# Designing a minibinder against the N-acyltransferase YncA

This site posed the problem of covering greasy side chains that lie close to charged ones. A short target helix presented phenylalanine, methionine and leucine alongside lysine and arginine, flanked by proline-containing loops with few hydrogen-bonding groups to offer. A binder had to bury the nonpolar surface while leaving the charges either solvated or paired.

The target was YncA, an N-acyltransferase from Clostridia: MNIVFEKLGTEHQKSVMEIFNYYITTSTAAFPPAPLPEQFYSMLIKRSEGLCAYGIVDTETKQTIGFCTLSPFHPFSTFQTTVDVSYFIAADYTAKGIGAKCLALLEKEGKDLGVQHLLAEISSENEASIQFHKKNGFVQVGELKNIGEKLGRKFGVVLMQKNI

The starting design was an 86-residue minibinder: MTESERIAERLKKEDRERLKKTLDRYEEMADRGEIKFDRKEVEKYFELVLDALADEVIKSGGKKTEKEIEDLRQTYFDAFVYLMLP

Predicted structure:
Amino acid sequence: MNIVFEKLGTEHQKSVMEIFNYYITTSTAAFPPAPLPEQFYSMLIKRSEGLCAYGIVDTETKQTIGFCTLSPFHPFSTFQTTVDVSYFIAADYTAKGIGAKCLALLEKEGKDLGVQHLLAEISSENEASIQFHKKNGFVQVGELKNIGEKLGRKFGVVLMQKNI
Amino acid sequence: MTESERIAERLKKEDRERLKKTLDRYEEMADRGEIKFDRKEVEKYFELVLDALADEVIKSGGKKTEKEIEDLRQTYFDAFVYLMLP
Repeated sequence: MNIVFEKLGTEHQKSVMEIFNYYITTSTAAFPPAPLPEQFYSMLIKRSEGLCAYGIVDTETKQTIGFCTLSPFHPFSTFQTTVDVSYFIAADYTAKGIGAKCLALLEKEGKDLGVQHLLAEISSENEASIQFHKKNGFVQVGELKNIGEKLGRKFGVVLMQKNI
Repeated sequence: MTESERIAERLKKEDRERLKKTLDRYEEMADRGEIKFDRKEVEKYFELVLDALADEVIKSGGKKTEKEIEDLRQTYFDAFVYLMLP
């Protein structure tokens, strides 16, 4: 499987929002409690302004199969070198090494912009993501136990950090 | 104007007012150089949220309960705040 990363644009909107809403409605991996309308797509891009936002495109089908972003950790300049990583990959395309390629891209983009710290905030239910981040140089720095609730259940948020 | 359209317009008016104090505070912080904040741009994005909520209320044709509308309203507002506000 061959993929390319494309800066997010209008051609990716439908697929990105479908992928995000899939995880919103089926899991705690995405935190909104209910699906978001497509109008939120431009706001996802806007939040990553000055950093980066990419679609993941299968080169054979031209299908957008995921997206990944850097976004600010906090609005104060005190935290200017600290960013959140986020990536969502369509369910049929997970476990194929695409996440590692996303992280490598985001690290390079972040380093070129002066980013020094990557943060990931991961549902305690998402063991695959926790293990993926550990394997890729993140260290768990804490867990906020049972602070979230959706889909009729409570979950925690695992906090992971990688210095770049 | 249908009942759903009247409800939708009322919700837009309420949500604009709800956001106003928060935007006033962020604009003051930006004037002091503490954050980056462009109020007119943020308001433009918020109108997209208001339109999306209105479309859902109107599309439901009165089939949504008051609680369902409020939950949807809160979901959209919280997502907007997270994505667009410092």

All structures and outcomes described here were computed, and none was confirmed by experiment.

The binder's second and third helices lay against the target helix bearing F40, M43, L44, K46 and R47. Its third helix also reached the target loop around P33 to P37, while its first helix, the following loop and its C-terminus met target P75 and F76. Each round made substitutions in the baseline, the best design up to that point, and was compared with it.

## The flanking loops

Round 1 introduced I35T + T75S + Y76F, and predicted affinity fell. Binder I35 had rested against target P75 and F76, whereas threonine only grazed the proline. Serine at 75 likewise loosened the contact with target P33 and A34, although phenylalanine at 76 kept the tyrosine's partners, target P37 and F40. Removing nonpolar carbon at both edges probably contributed to the loss.

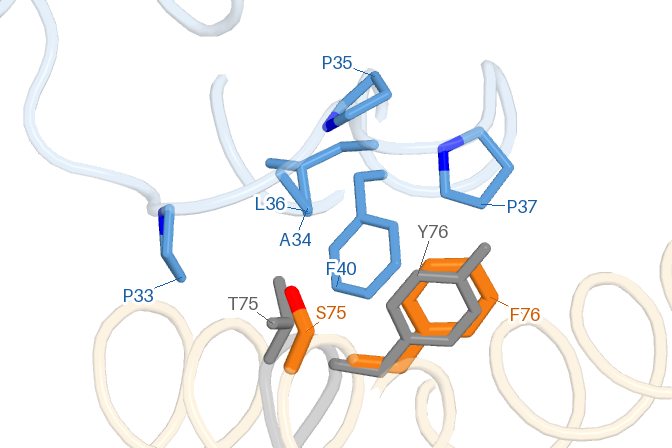
Y76F and T75S near target P33, A34, P37 and F40, with old side chains in gray, new ones in orange and target residues in blue. These views use one predicted model apiece and draw its polar contacts as dashes; only those that persist from model to model count as bonds in the text.

With M29F + V49F + P86V in round 2, predicted affinity fell sharply. Binder residue 29 lost its hold on target F76, and valine at 86 only brushed the target where proline had sat against P75. Binder V49 had touched both target F40 and M43, but phenylalanine kept F40 alone. The rigid rings may have fitted poorly despite being hydrophobic.

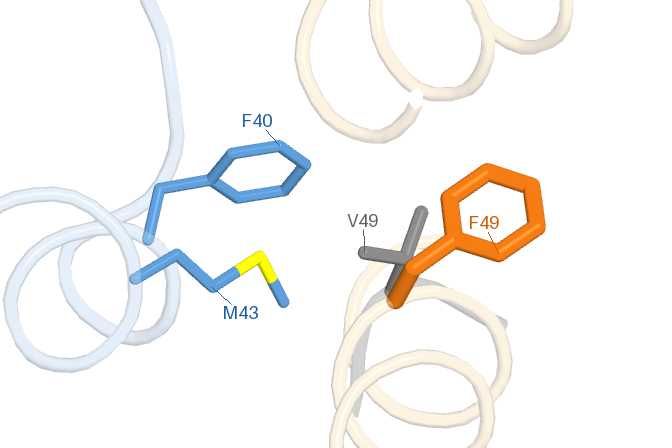
V49F beside target F40 and M43.

## The face of the target helix

Round 3 tried Y45L + L48K and brought a large fall in predicted affinity. Binder Y45 had stretched across target S42, M43 and K46, while leucine reached only M43. Lysine at 48 made firmer contact with target Q39 than the old leucine had, but apparently could not make up for the coverage lost with the ring.

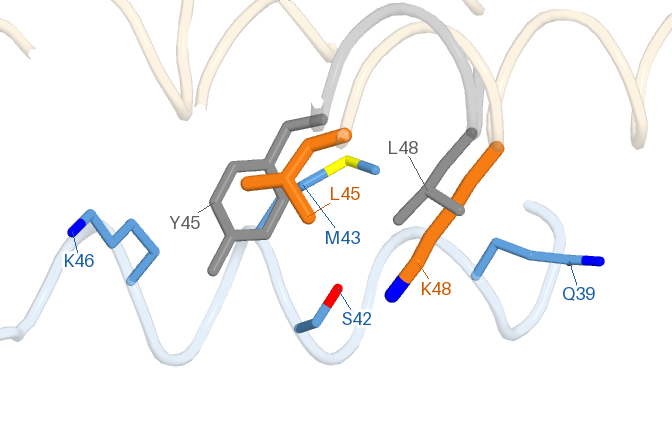
Y45L and L48K facing target Q39, S42, M43 and K46.

Predicted affinity also fell steeply in round 4, with Y82H + L83V + M84L. In the baseline, binder Y82 engaged target R47, L83 lay against target F40, M43 and L44, and M84 covered target M43 and K46. The variant could not be placed reliably on the target, so there were no new contacts to read and no way to single out a substitution.

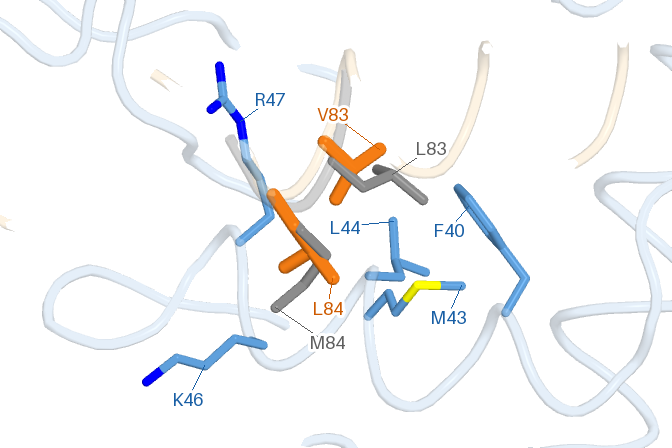
L83V and M84L with target F40, M43, L44, K46 and R47.

Round 5 combined E41Y + Y45E + T75L, for a fall in predicted affinity. Tyrosine at 41 still touched target K46 but could not replace the glutamate's salt bridge, and glutamate at 45 traded broad packing for a hydrogen bond to target S42. Leucine at 75 added target L36 to its contacts as binder A79 lost it, and binder Y82 and L83 gained contacts with target R47. The losses along the second helix seem to have outweighed these gains.

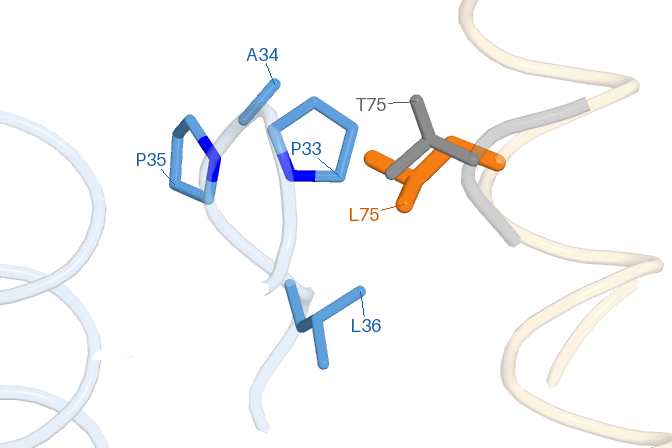
T75L beside target P33, A34, P35 and L36.

D55S + Y82Q, in round 6, left predicted affinity essentially unchanged, and the baseline was retained. Binder D55 had only skimmed target Q39, and serine made no consistent contact. Glutamine at 82 gave up the ring's packing against target R47 but kept the backbone hydrogen bond, suggesting that the ring itself contributed little.

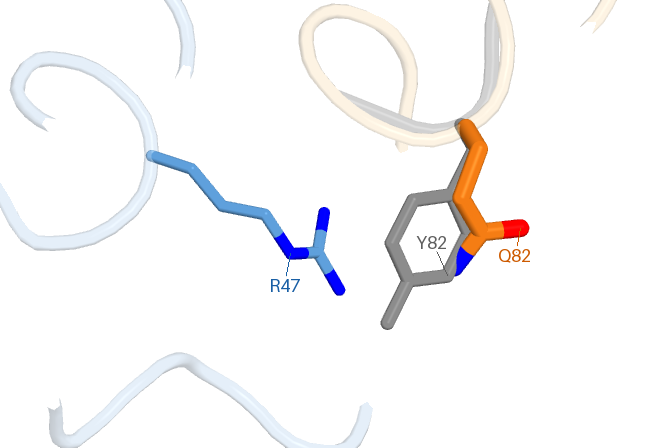
Y82Q next to target R47.

Round 7 paired E34F + M84Y, and predicted affinity fell a long way. Binder E34 had been at the fringe of target P75 and F76, while M84 lay against target M43 and K46. No dependable binding arrangement emerged. A stiff ring might not fit where flexible methionine did, but that remained conjecture.

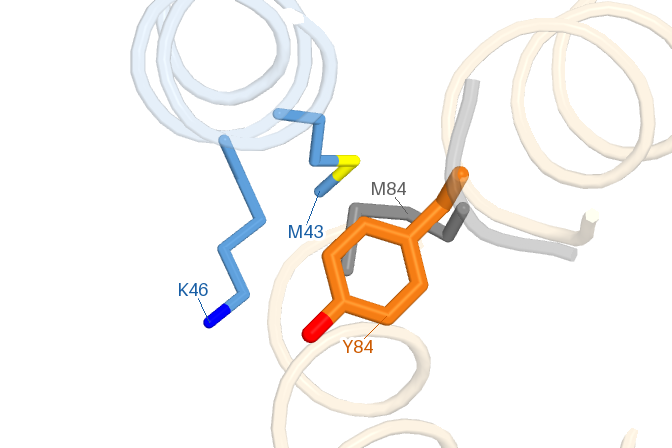
M84Y with target M43 and K46.

A large fall in predicted affinity followed E34L + Y45K + A79T in round 8. Leucine at 34 stayed peripheral, and threonine at 79 kept alanine's contacts with target L36 and F40. Lysine at 45 made only glancing contact with target S42 and M43, and binder E41 lost its packing against target K46. Replacing the ring with a positive charge near K46 was a plausible cause, which new contact between binder L83 and target R47 did not offset.

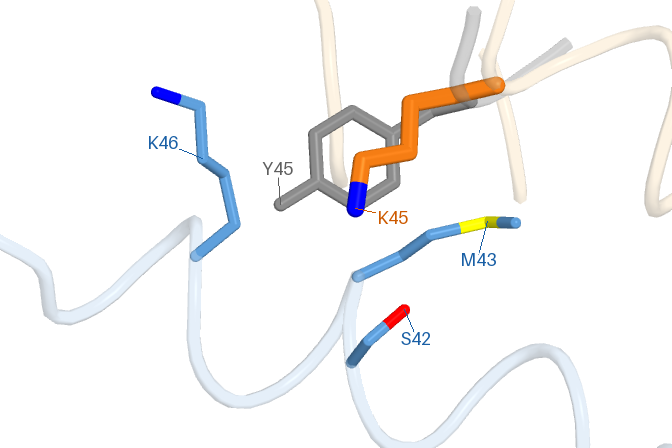
Y45K near target S42, M43 and K46.

## The hydrophobic patch and its rim

In round 9, F80L + P86D made predicted affinity fall severely. Binder F80 had contacted target M43, and binder P86 had met target P75. The variant's position on the target was too uncertain to interpret, leaving both the smaller side chain at 80 and the added terminal charge as suspects.

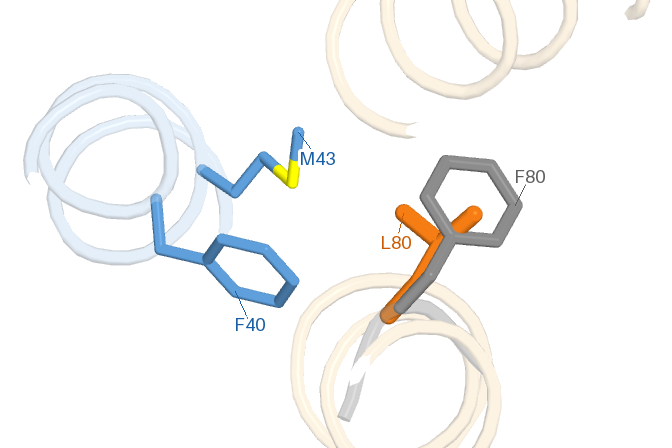
F80L beside target F40 and M43.

Round 10 tested A79D + L83Y, and predicted affinity fell. Tyrosine at 83 kept the leucine's partners and added target L36 and R47, but binder T75 lost target P33 and binder Y76 lost target F40. Aspartate at 79 remained against target L36 and F40, where a carboxylate would be costly to strip of water. Wider contact at one position did not ensure a better interface.

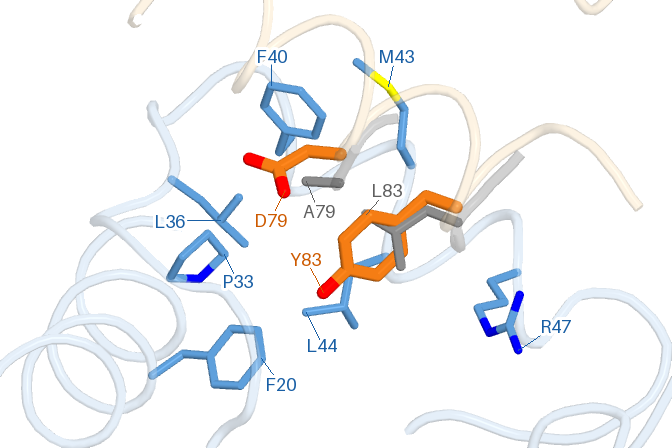
L83Y and A79D among target L36, F40, M43, L44 and R47.

For I35V + Y45A + Y76M, in round 11, the fall in predicted affinity was large. Valine at 35 kept target F76 but lost P75, and methionine at 76 preserved contact with target P37 and F40. Alanine at 45 scarcely reached target M43. Packing between binder E41 and target K46 also disappeared, as did that between binder L83 and target F40. The missing Y45 ring again looked the likeliest explanation.

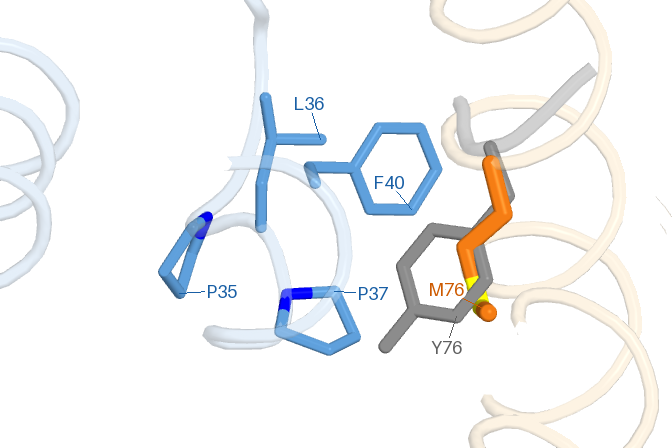
Y76M near target P35, L36, P37 and F40.

Round 12 brought A79V + M84Y, and predicted affinity fell heavily. Binder A79 had faced target L36 and F40, but no trustworthy complex was obtained to show what valine did there. Both variants carrying M84Y had now behaved this way, which cast suspicion on that substitution without isolating it.

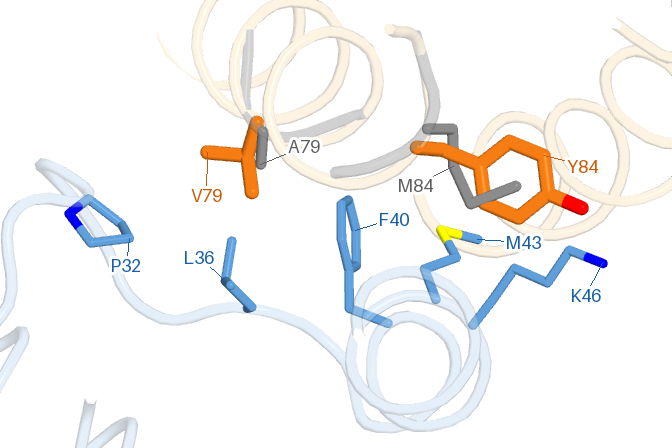
A79V and M84Y with target L36, F40, M43 and K46.

## The third helix and the C-terminus

Round 13 introduced I35V + T75I + P86W, and predicted affinity rose. Valine at 35 this time held both target P75 and F76, while isoleucine at 75 kept target P33 but not A34. Residue 86 exchanged its contact with target P75 for a backbone hydrogen bond to target R47, and binder Y82 gained a further hydrogen bond to that arginine. Better pairing of R47 may have helped, though the contributions could not be separated. All three substitutions entered the baseline.

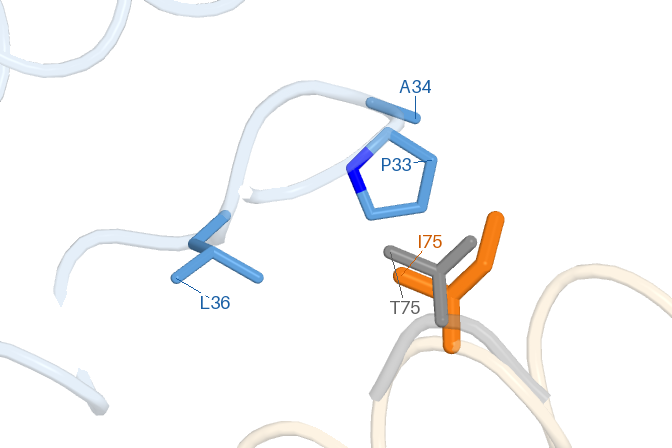
T75I beside target P33, A34 and L36.

Against this new baseline, F80L + L85F in round 14 caused predicted affinity to fall sharply. Leucine at 80 still touched target M43, and residue 85 stayed marginal to target P75. Elsewhere, binder V35, V49 and A52 lost target F76, M43 and Q39 respectively, while binder D55 gained a hydrogen bond to target Q39 and I75 reached target A34. These scattered changes suggested a shift in how the helices sat, perhaps because F80 had supported their packing.

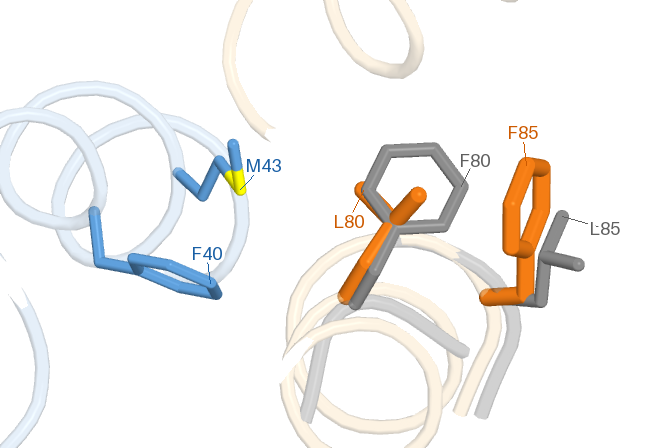
F80L facing target F40 and M43.

With A79Y + W86Q in round 15, predicted affinity rose. Alanine at 79 had touched target L36 and F40, and tyrosine extended this to P32 and L44. Glutamine at 86 made only light contact and lost the backbone hydrogen bond to target R47. Binder L83 gained such a bond, while Y82 lost its extra one. The ring probably filled nonpolar space beyond the reach of the shorter side chains tried at 79, although it was never tested alone. Both substitutions were carried forward.

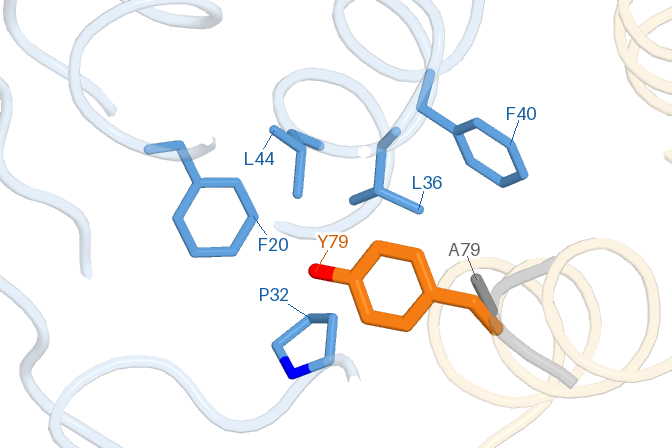
A79Y among target F20, P32, L36, F40 and L44.

Round 16 tried E34D + M84I, and predicted affinity fell. Binder E34 had by now settled against target F76, a contact the shorter aspartate could not maintain. Isoleucine at 84 kept target M43 and K46, and binder L83 gained packing against target R47. However, binder M29, V35 and E41 lost packing against target F76, P75 and K46 respectively, suggesting that this whole edge had loosened.

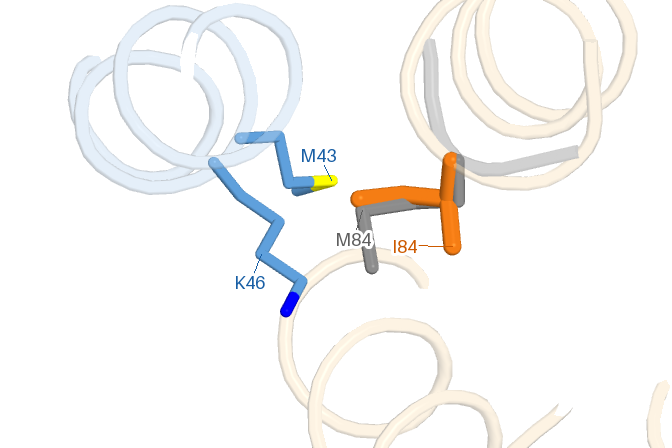
M84I beside target M43 and K46.

## What the target asks of a binder

The best design overall came from round 15 and differed from the start by I35V + T75I + A79Y + P86Q. Its interface was modelled with confidence, and its predicted affinity was far higher than that of the starting design.

Its sequence was: MTESERIAERLKKEDRERLKKTLDRYEEMADRGEVKFDRKEVEKYFELVLDALADEVIKSGGKKTEKEIEDLRQIYFDYFVYLMLQ

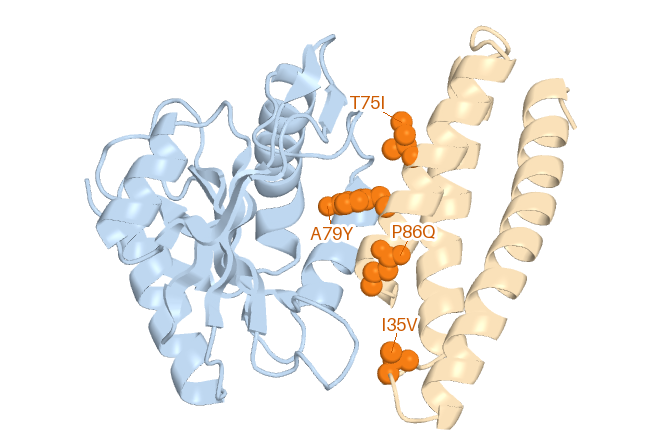
The final complex, with the target in pale blue, the binder in pale orange and side chains that differ from the start as orange spheres.

Because substitutions always came in groups, the preferences at single positions remained inferences. The predictions favored broad nonpolar coverage of target F40, M43 and L44, supplied by binder V49, Y76, F80, L83 and M84, with a tyrosine at 79 extending toward target P32 and L36. They also favored tyrosine at binder 45, lying across target S42, M43 and K46. Every variant that replaced Y45, F80, L83 or M84 had lower predicted affinity.

At the rim, the favored arrangement paired target K46 with binder E41 and gave target R47 backbone hydrogen bonds from the end of the third helix, where position 82 accepted glutamine as well as tyrosine. The flanking loops were covered by aliphatic side chains at binder 35 and 75, with M29 and E34 against target F76.

The predictions argued against shrinking or charging binder position 45, putting a carboxylate at 79 against the hydrophobic patch, and introducing rings at 49 or 84. They favored added bulk where it reached uncovered nonpolar surface and left the central contacts in place.